Designing a minibinder against a putative quinol monooxygenase

The target is a putative quinol monooxygenase from Bacillaceae, or possibly one domain of it: MGPVIITAVLKAKQGNEQKLYEELIKVASASQQEEGCTQYRLHQSIEDGGLFVLYESYRDEESLQLHIDSPHYKGYRETIQHLIETREVHKLGQII

Starting binder: MSEEEEEREFERFLARQFILNYAARIEYLGLSEEEAVREVLEDILREREDYMEYFRRRRALRNR

Backbone model:
Amino acid sequence: MGPVIITAVLKAKQGNEQKLYEELIKVASASQQEEGCTQYRLHQSIEDGGLFVLYESYRDEESLQLHIDSPHYKGYRETIQHLIETREVHKLGQII
Amino acid sequence: MSEEEEEREFERFLARQFILNYAARIEYLGLSEEEAVREVLEDILREREDYMEYFRRRRALRNR
């Protein structure tokens, strides 16, 4: 089975841009240490400082599930639920 | 694996988590060393059981 790709688009509520950035740094740093997480890239929109995009790659579904169940992911999700206006997540299979 | 081996492996796992999370706070968030130590240590101590469960699942995945 090929890698599992996650693309997440997060928009901070007005005034929460810095708080969201800080939480994203924390979860990104922890996620990059997961053996099954082969890429974890955090991006900030050049034109909208409150818009962030995550690109994530996991070796397999089990590795993704371990990420979802991790303390760093659970903590991050609890904290950001009140910081974000929208969250759009896509789970993708790699074609090429 | 004996309880003693598991505890030693878990302690190594926690030490690595501490170092990496501490470094990220220094490098990306501009915290002082004292602030970064305090934040990361508090997180790990507060969530120790969750970290043990995560460690065990991570180890089980590796050993498949």

All structures here, and all verdicts on whether a swap helps, harms or leaves binding alone, come from computation rather than measurement.

Design 1. What does R64→A do at the binder's tail? Result: predicted affinity falls, and the starting binder remains the parent sequence. R64 only grazes target E62, and alanine makes no lasting contact. Losing a positive charge near that acidic residue may be the cost.

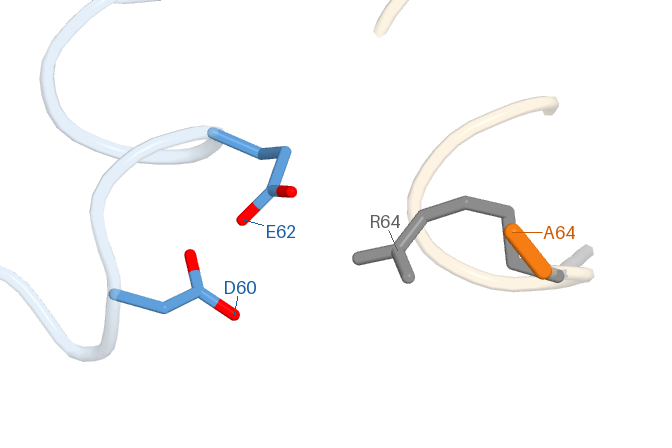
R64→A near target D60 and E62, with the old side chain gray, the new one orange and target residues blue. Dashes in these pictures mark polar contacts in a single prediction; the text follows the consensus of the predictions, so the two can differ.

Design 2. How does Y51→Q/R57→M in the binder's second helix fare? Result: a large predicted loss. In the parent sequence, Y51 rests on target P71 and R57 forms a salt bridge with target D69. The swaps remove both ring and charge, but the variant cannot be placed reliably, and neither swap can be singled out.

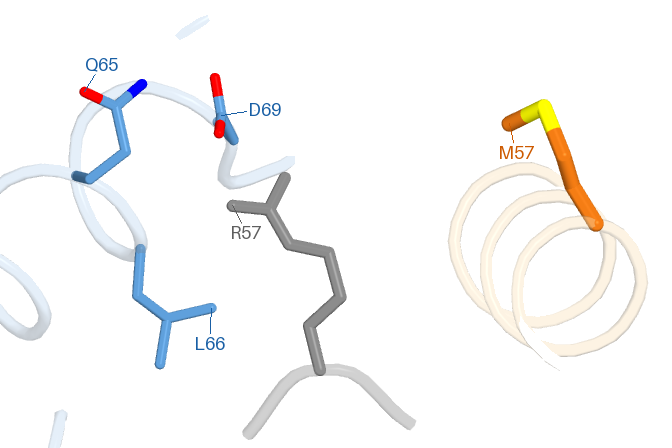
R57→M, overlaid on the parent's pose, with target Q65, L66 and D69.

Design 3. What follows from L61→H, late in the second helix? Result: the design underperforms in silico. Histidine keeps leucine's contact with target E62 and adds target L66. Binder R57 also reaches L66, while binder Y54 and R58 lose it, suggesting that the polar ring rearranges nearby packing unfavorably.

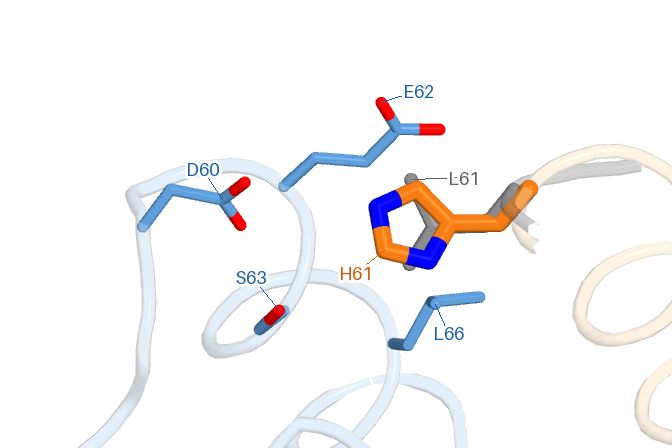
L61→H among target D60, E62, S63 and L66.

Design 4. How does the complex respond to E39→Y in the second helix? Result: the swap is predicted to destabilize it severely. Tyrosine cannot reproduce glutamate's salt bridge with target K26. That may contribute, although the lack of a dependable bound model leaves the cause uncertain.

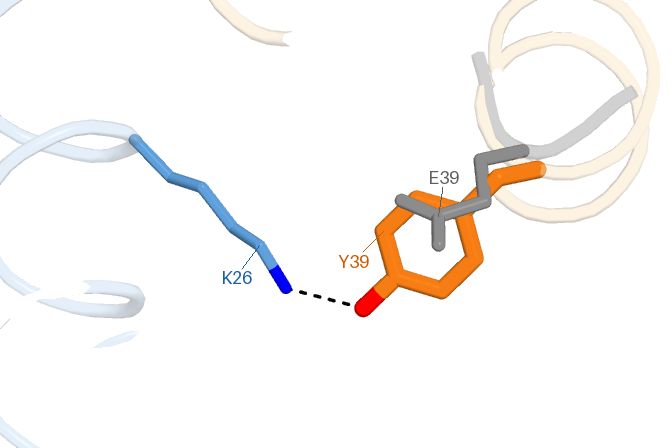
E39→Y shown with target K26.

Design 5. What happens with Q17→F/L20→A in the binder's first helix? Result: predicted affinity rises, and this becomes the parent sequence. Q17 has no stable partner, whereas phenylalanine lies against target A30. Alanine retains leucine's contact with target Q33. Binder N21 gains hydrogen bonds to target S29 and the A30 backbone, and the backbone of binder Y28 gains one to target Y21, though some packing on target H72 and E35 is lost. Adding a ring while trimming its neighbor may seat the helix better.

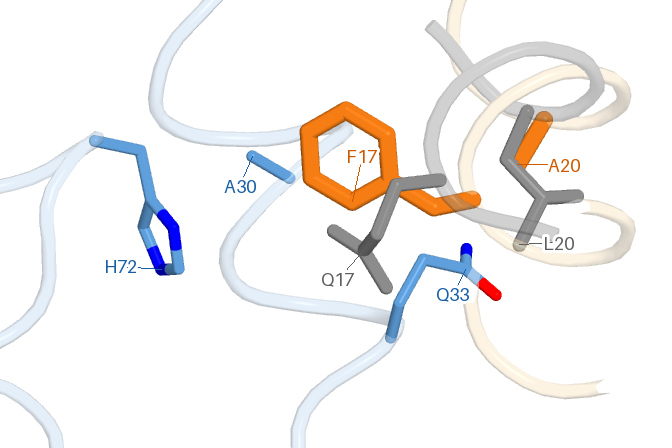
Q17→F/L20→A beside target A30, Q33 and H72.

Design 6. What comes of L29→V/Y54→Q, one swap in each helix? Result: predicted affinity falls steeply. In the parent sequence, L29 nestles among target Y21, E22, I25 and K26, while Y54 covers target L66, S70 and P71. Smaller replacements plausibly leave these patches underfilled, but there is no trustworthy pose to confirm it.

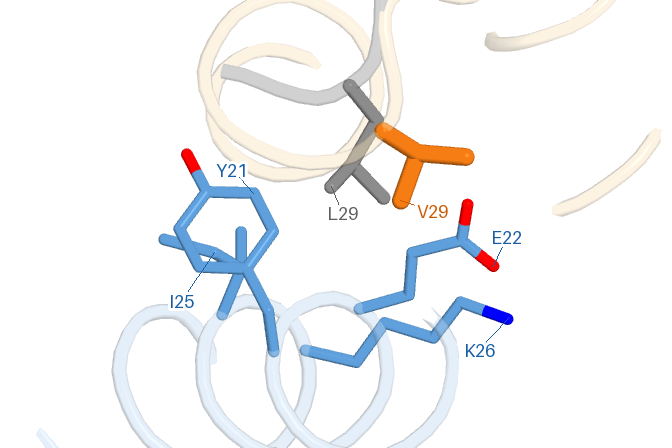
L29→V, overlaid on the parent's pose, with target Y21, E22, I25 and K26.

Design 7. Where does A24→G in the first helix lead? Result: to a predicted loss. Both residues merely brush target I25 and S29, yet hydrogen bonds disappear from binder N21 to target S29 and from binder Y51 to target H72. Glycine's flexibility may loosen the helix and disturb contacts farther away.

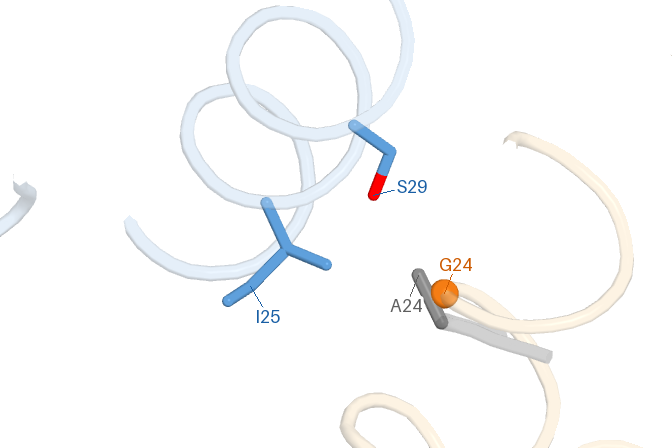
A24→G opposite target I25 and S29.

Design 8. What is the effect of R58→V in the second helix? Result: it outperforms the parent sequence in silico and is carried forward. Valine gives up arginine's salt bridge with target E35 but stays against target L66. Binder F17 and Y54 both gain packing on target H72, while binder N21 loses its bond to the target A30 backbone. The gain may come from how those rings settle.

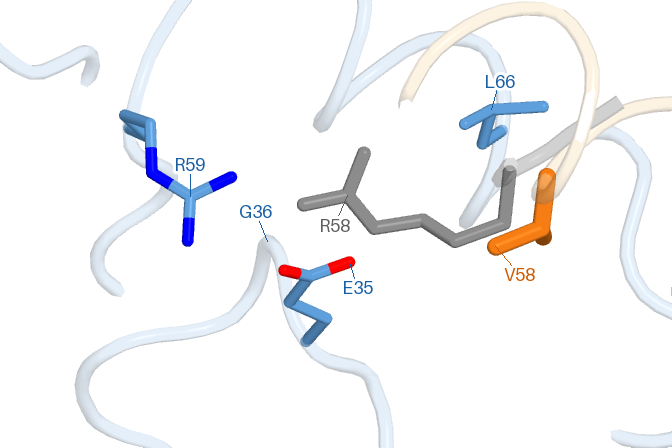
R58→V with target E35, G36, R59 and L66.

Design 9. How does A24→V/R25→K/L29→K/D50→K, spanning both helices, compare? Result: it underperforms in silico. V24 now meets target I25, and K50 preserves the contact with target P71. However, K25 lets go of target K26, and K29 abandons leucine's patch around target I25. Placing a charge on that partly nonpolar surface is a plausible cause, though it is not tested alone.

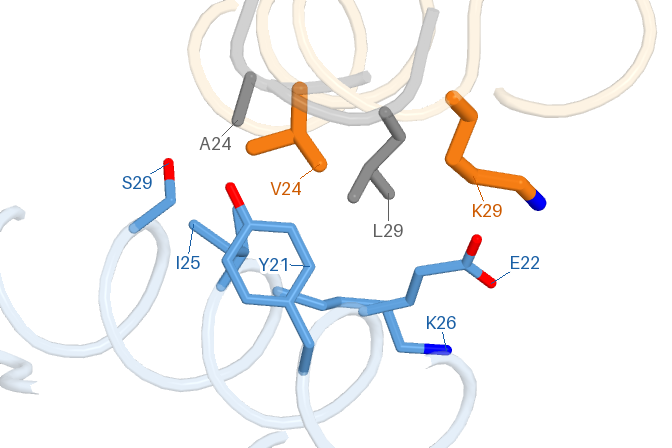
L29→K and A24→V near target Y21, E22, I25, K26 and S29.

Design 10. What about R16→Q/D50→L/R57→M/V58→F, mostly in the second helix? Result: a large predicted loss. The original residues touch target Q33, P71, D69 and L66, respectively. Removing R57's attraction to D69 could matter, but the variant has no well-defined placement, so its contacts cannot settle the question.

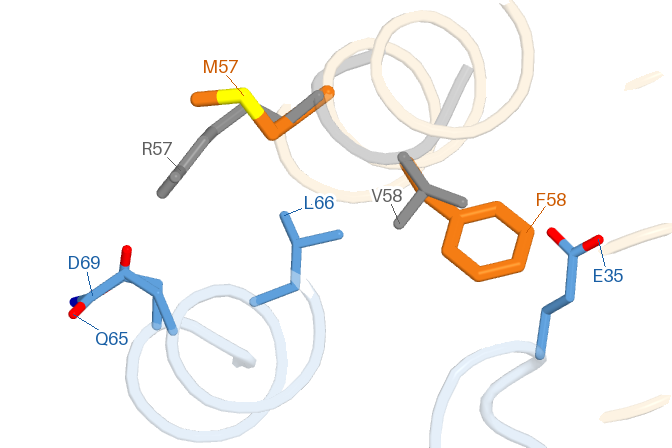
R57→M and V58→F, overlaid on the parent's pose, with target E35, Q65, L66 and D69.

Design 11. What does N21→Q/V58→W do, enlarging a side chain on each helix? Result: predicted affinity is essentially unchanged, and the parent sequence stays. Q21 trades a hydrogen bond to target S29 for packing against S29 and A30. W58 keeps target L66 and adds packing and a hydrogen bond to target E35. The swaps may offset each other, or both may matter little.

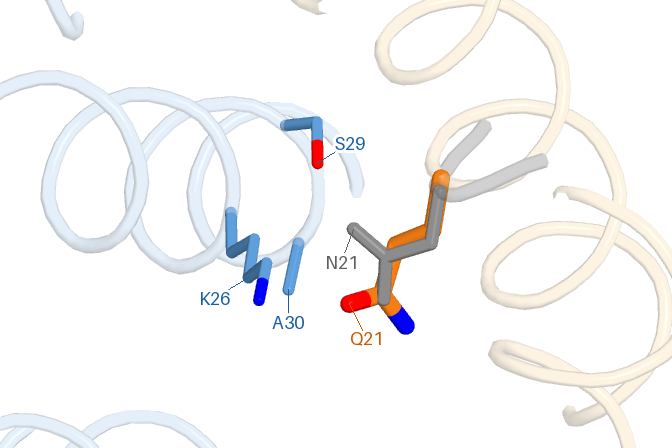
N21→Q beside target K26, S29 and A30.

Design 12. How does F17→V/R64→V, in the first helix and tail, turn out? Result: it is predicted to destabilize the complex greatly. In the parent sequence, F17 reaches target A30, Q33 and H72, and R64 forms a salt bridge with target E62. Neither valine holds a contact, and hydrogen bonds to target S29 and Y21 also vanish. Valine probably lacks the reach for one site and the charge for the other.

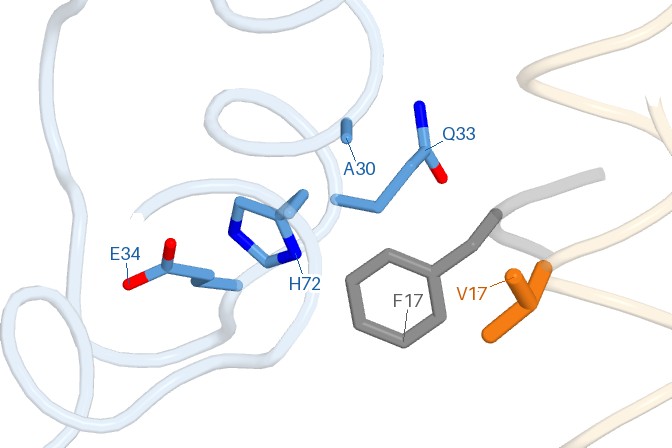
F17→V with target A30, Q33, E34 and H72.

Design 13. What follows from R16→Y in the first helix? Result: predicted affinity falls. Arginine lies along target Q33, which tyrosine only skims, and binder V58 loses target L66. A rigid, neutral ring may suit this position less than a flexible, positive side chain.

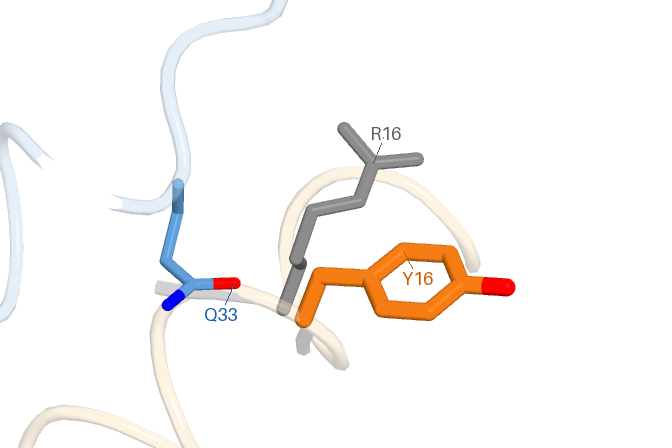
R16→Y next to target Q33.

Design 14. How does R25→Q/Y28→L/Y51→L/Y54→M, across both helices, perform? Result: it underperforms by a wide margin in silico. Q25 largely withdraws from target K26, while L28 preserves tyrosine's contacts. L51 keeps target P71 but cannot hydrogen-bond to target H72, and M54 loses target L66 and P71. Reduced aromatic coverage there may outweigh gains elsewhere, including a salt bridge from binder E39 to target K26.

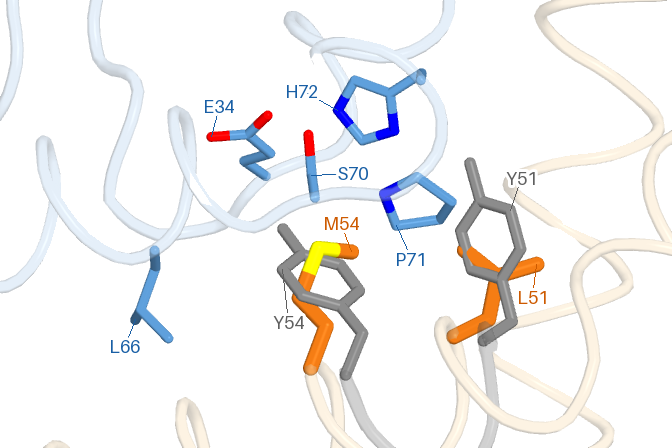
Y54→M and Y51→L around target E34, L66, S70, P71 and H72.

Design 15. What happens when both helices change through A20→V/Y28→I/R57→N/L61→G? Result: predicted affinity falls sharply. V20 adds contact with target S29, but I28 loses the backbone hydrogen bond to target Y21. N57 forfeits the salt bridge to target D69, and G61 gives up most packing on target E62 and L66. All the replacements also favor helices less, which may compound the damage.

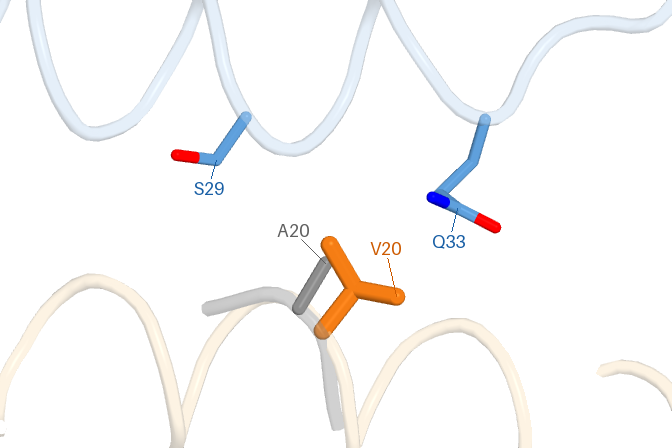
A20→V facing target S29 and Q33.

Design 16. What is the effect of R16→K in the first helix? Result: no appreciable predicted change, so the parent sequence keeps arginine. Like tyrosine in design 13, lysine makes only glancing contact with target Q33. Their different outcomes suggest that charge or flexibility matters more here than close packing.

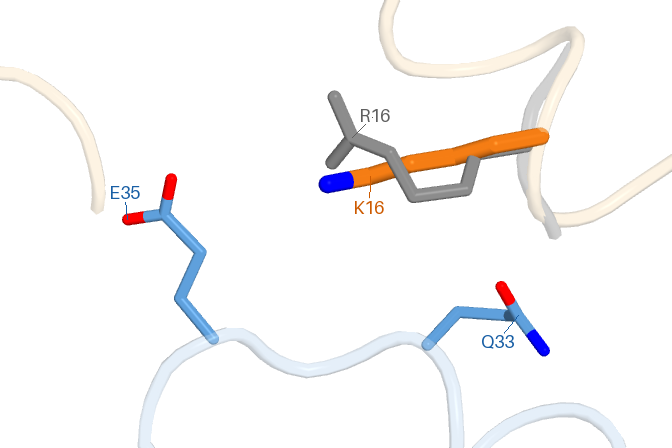
R16→K near target Q33 and E35.

Design 17. Where does Y54→W/L61→A in the second helix lead? Result: to a predicted gain, and both swaps enter the parent sequence. Tryptophan keeps tyrosine's packing on target S70, P71 and H72, extends to target E34 and donates a hydrogen bond to the target L66 backbone. A61 retains target E62 but releases L66. The larger ring seems the likelier contributor, although neither swap is isolated.

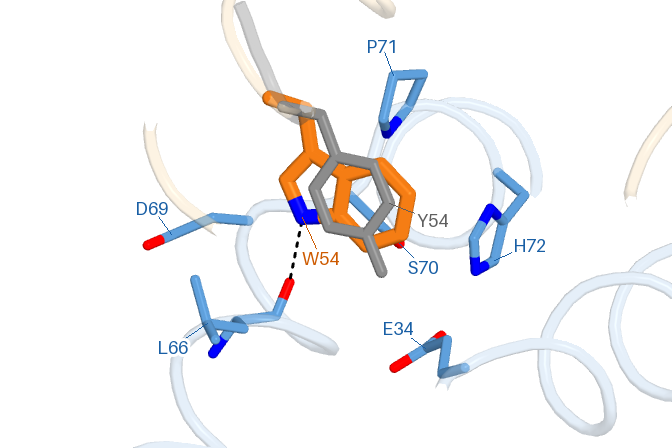
Y54→W among target E34, L66, D69, S70, P71 and H72.

Design 18. What comes of L41→A/I44→K/E47→L/R57→K along the second helix? Result: the set is predicted to stabilize the complex and is kept. Binder positions 41, 44 and 47 make no persistent target contact before or after. K57 stays positive but loses the salt bridge, only grazing target D69 and L66, while binder F17 gains target E34. These contacts do not readily explain the improvement.

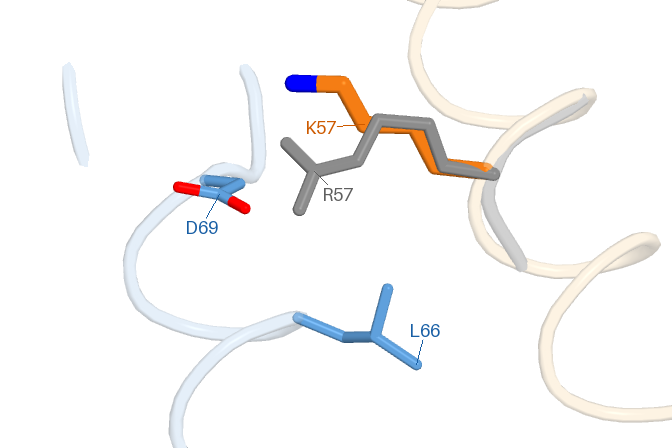
R57→K beside target L66 and D69.

Design 18 is the best overall and far outperforms the starting binder in silico. It carries Q17→F/L20→A/L41→A/I44→K/E47→L/Y54→W/R57→K/R58→V/L61→A, and its interface is predicted with confidence.

Final sequence: MSEEEEEREFERFLARFFIANYAARIEYLGLSEEEAVREVAEDKLRLREDYMEWFRKVRAARNR

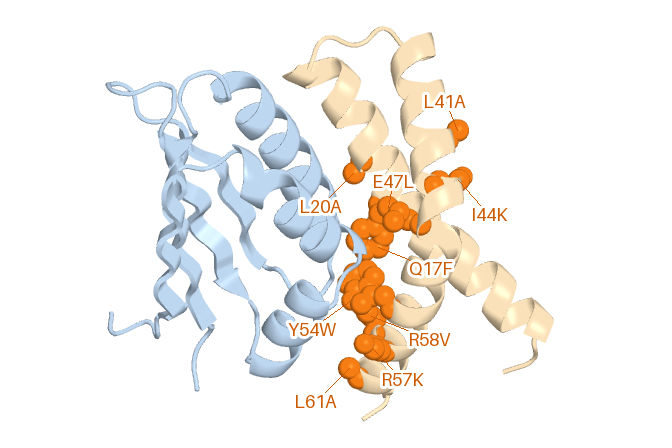
The whole final complex, with the target pale blue, the binder pale orange and side chains that differ from the start as orange spheres.

Against this target, the predictions favor aromatic side chains gathered around target H72. Binder F17 also covers target A30, Q33 and E34, binder W54 spreads across the surface from target L66 to H72, and binder Y51 rests on P71 while hydrogen-bonding to H72. A second patch, around target Y21 and I25, appears to suit sizable hydrophobic residues such as binder Y28 and L29. These preferences are inferred from combined swaps.

At the edges, the models favor arginine or lysine at binder position 16, valine over arginine at 58, and arginine at 64 near target E62. Alanine is accommodated at binder positions 20 and 61. A positive residue at 57 appears preferable, though a steady salt bridge is unnecessary there. The predictions argue against tyrosine at 16 or 39, glycine at 24 and histidine at 61, and against combinations that strip away the central rings or replace binder L29 with a shorter or charged side chain.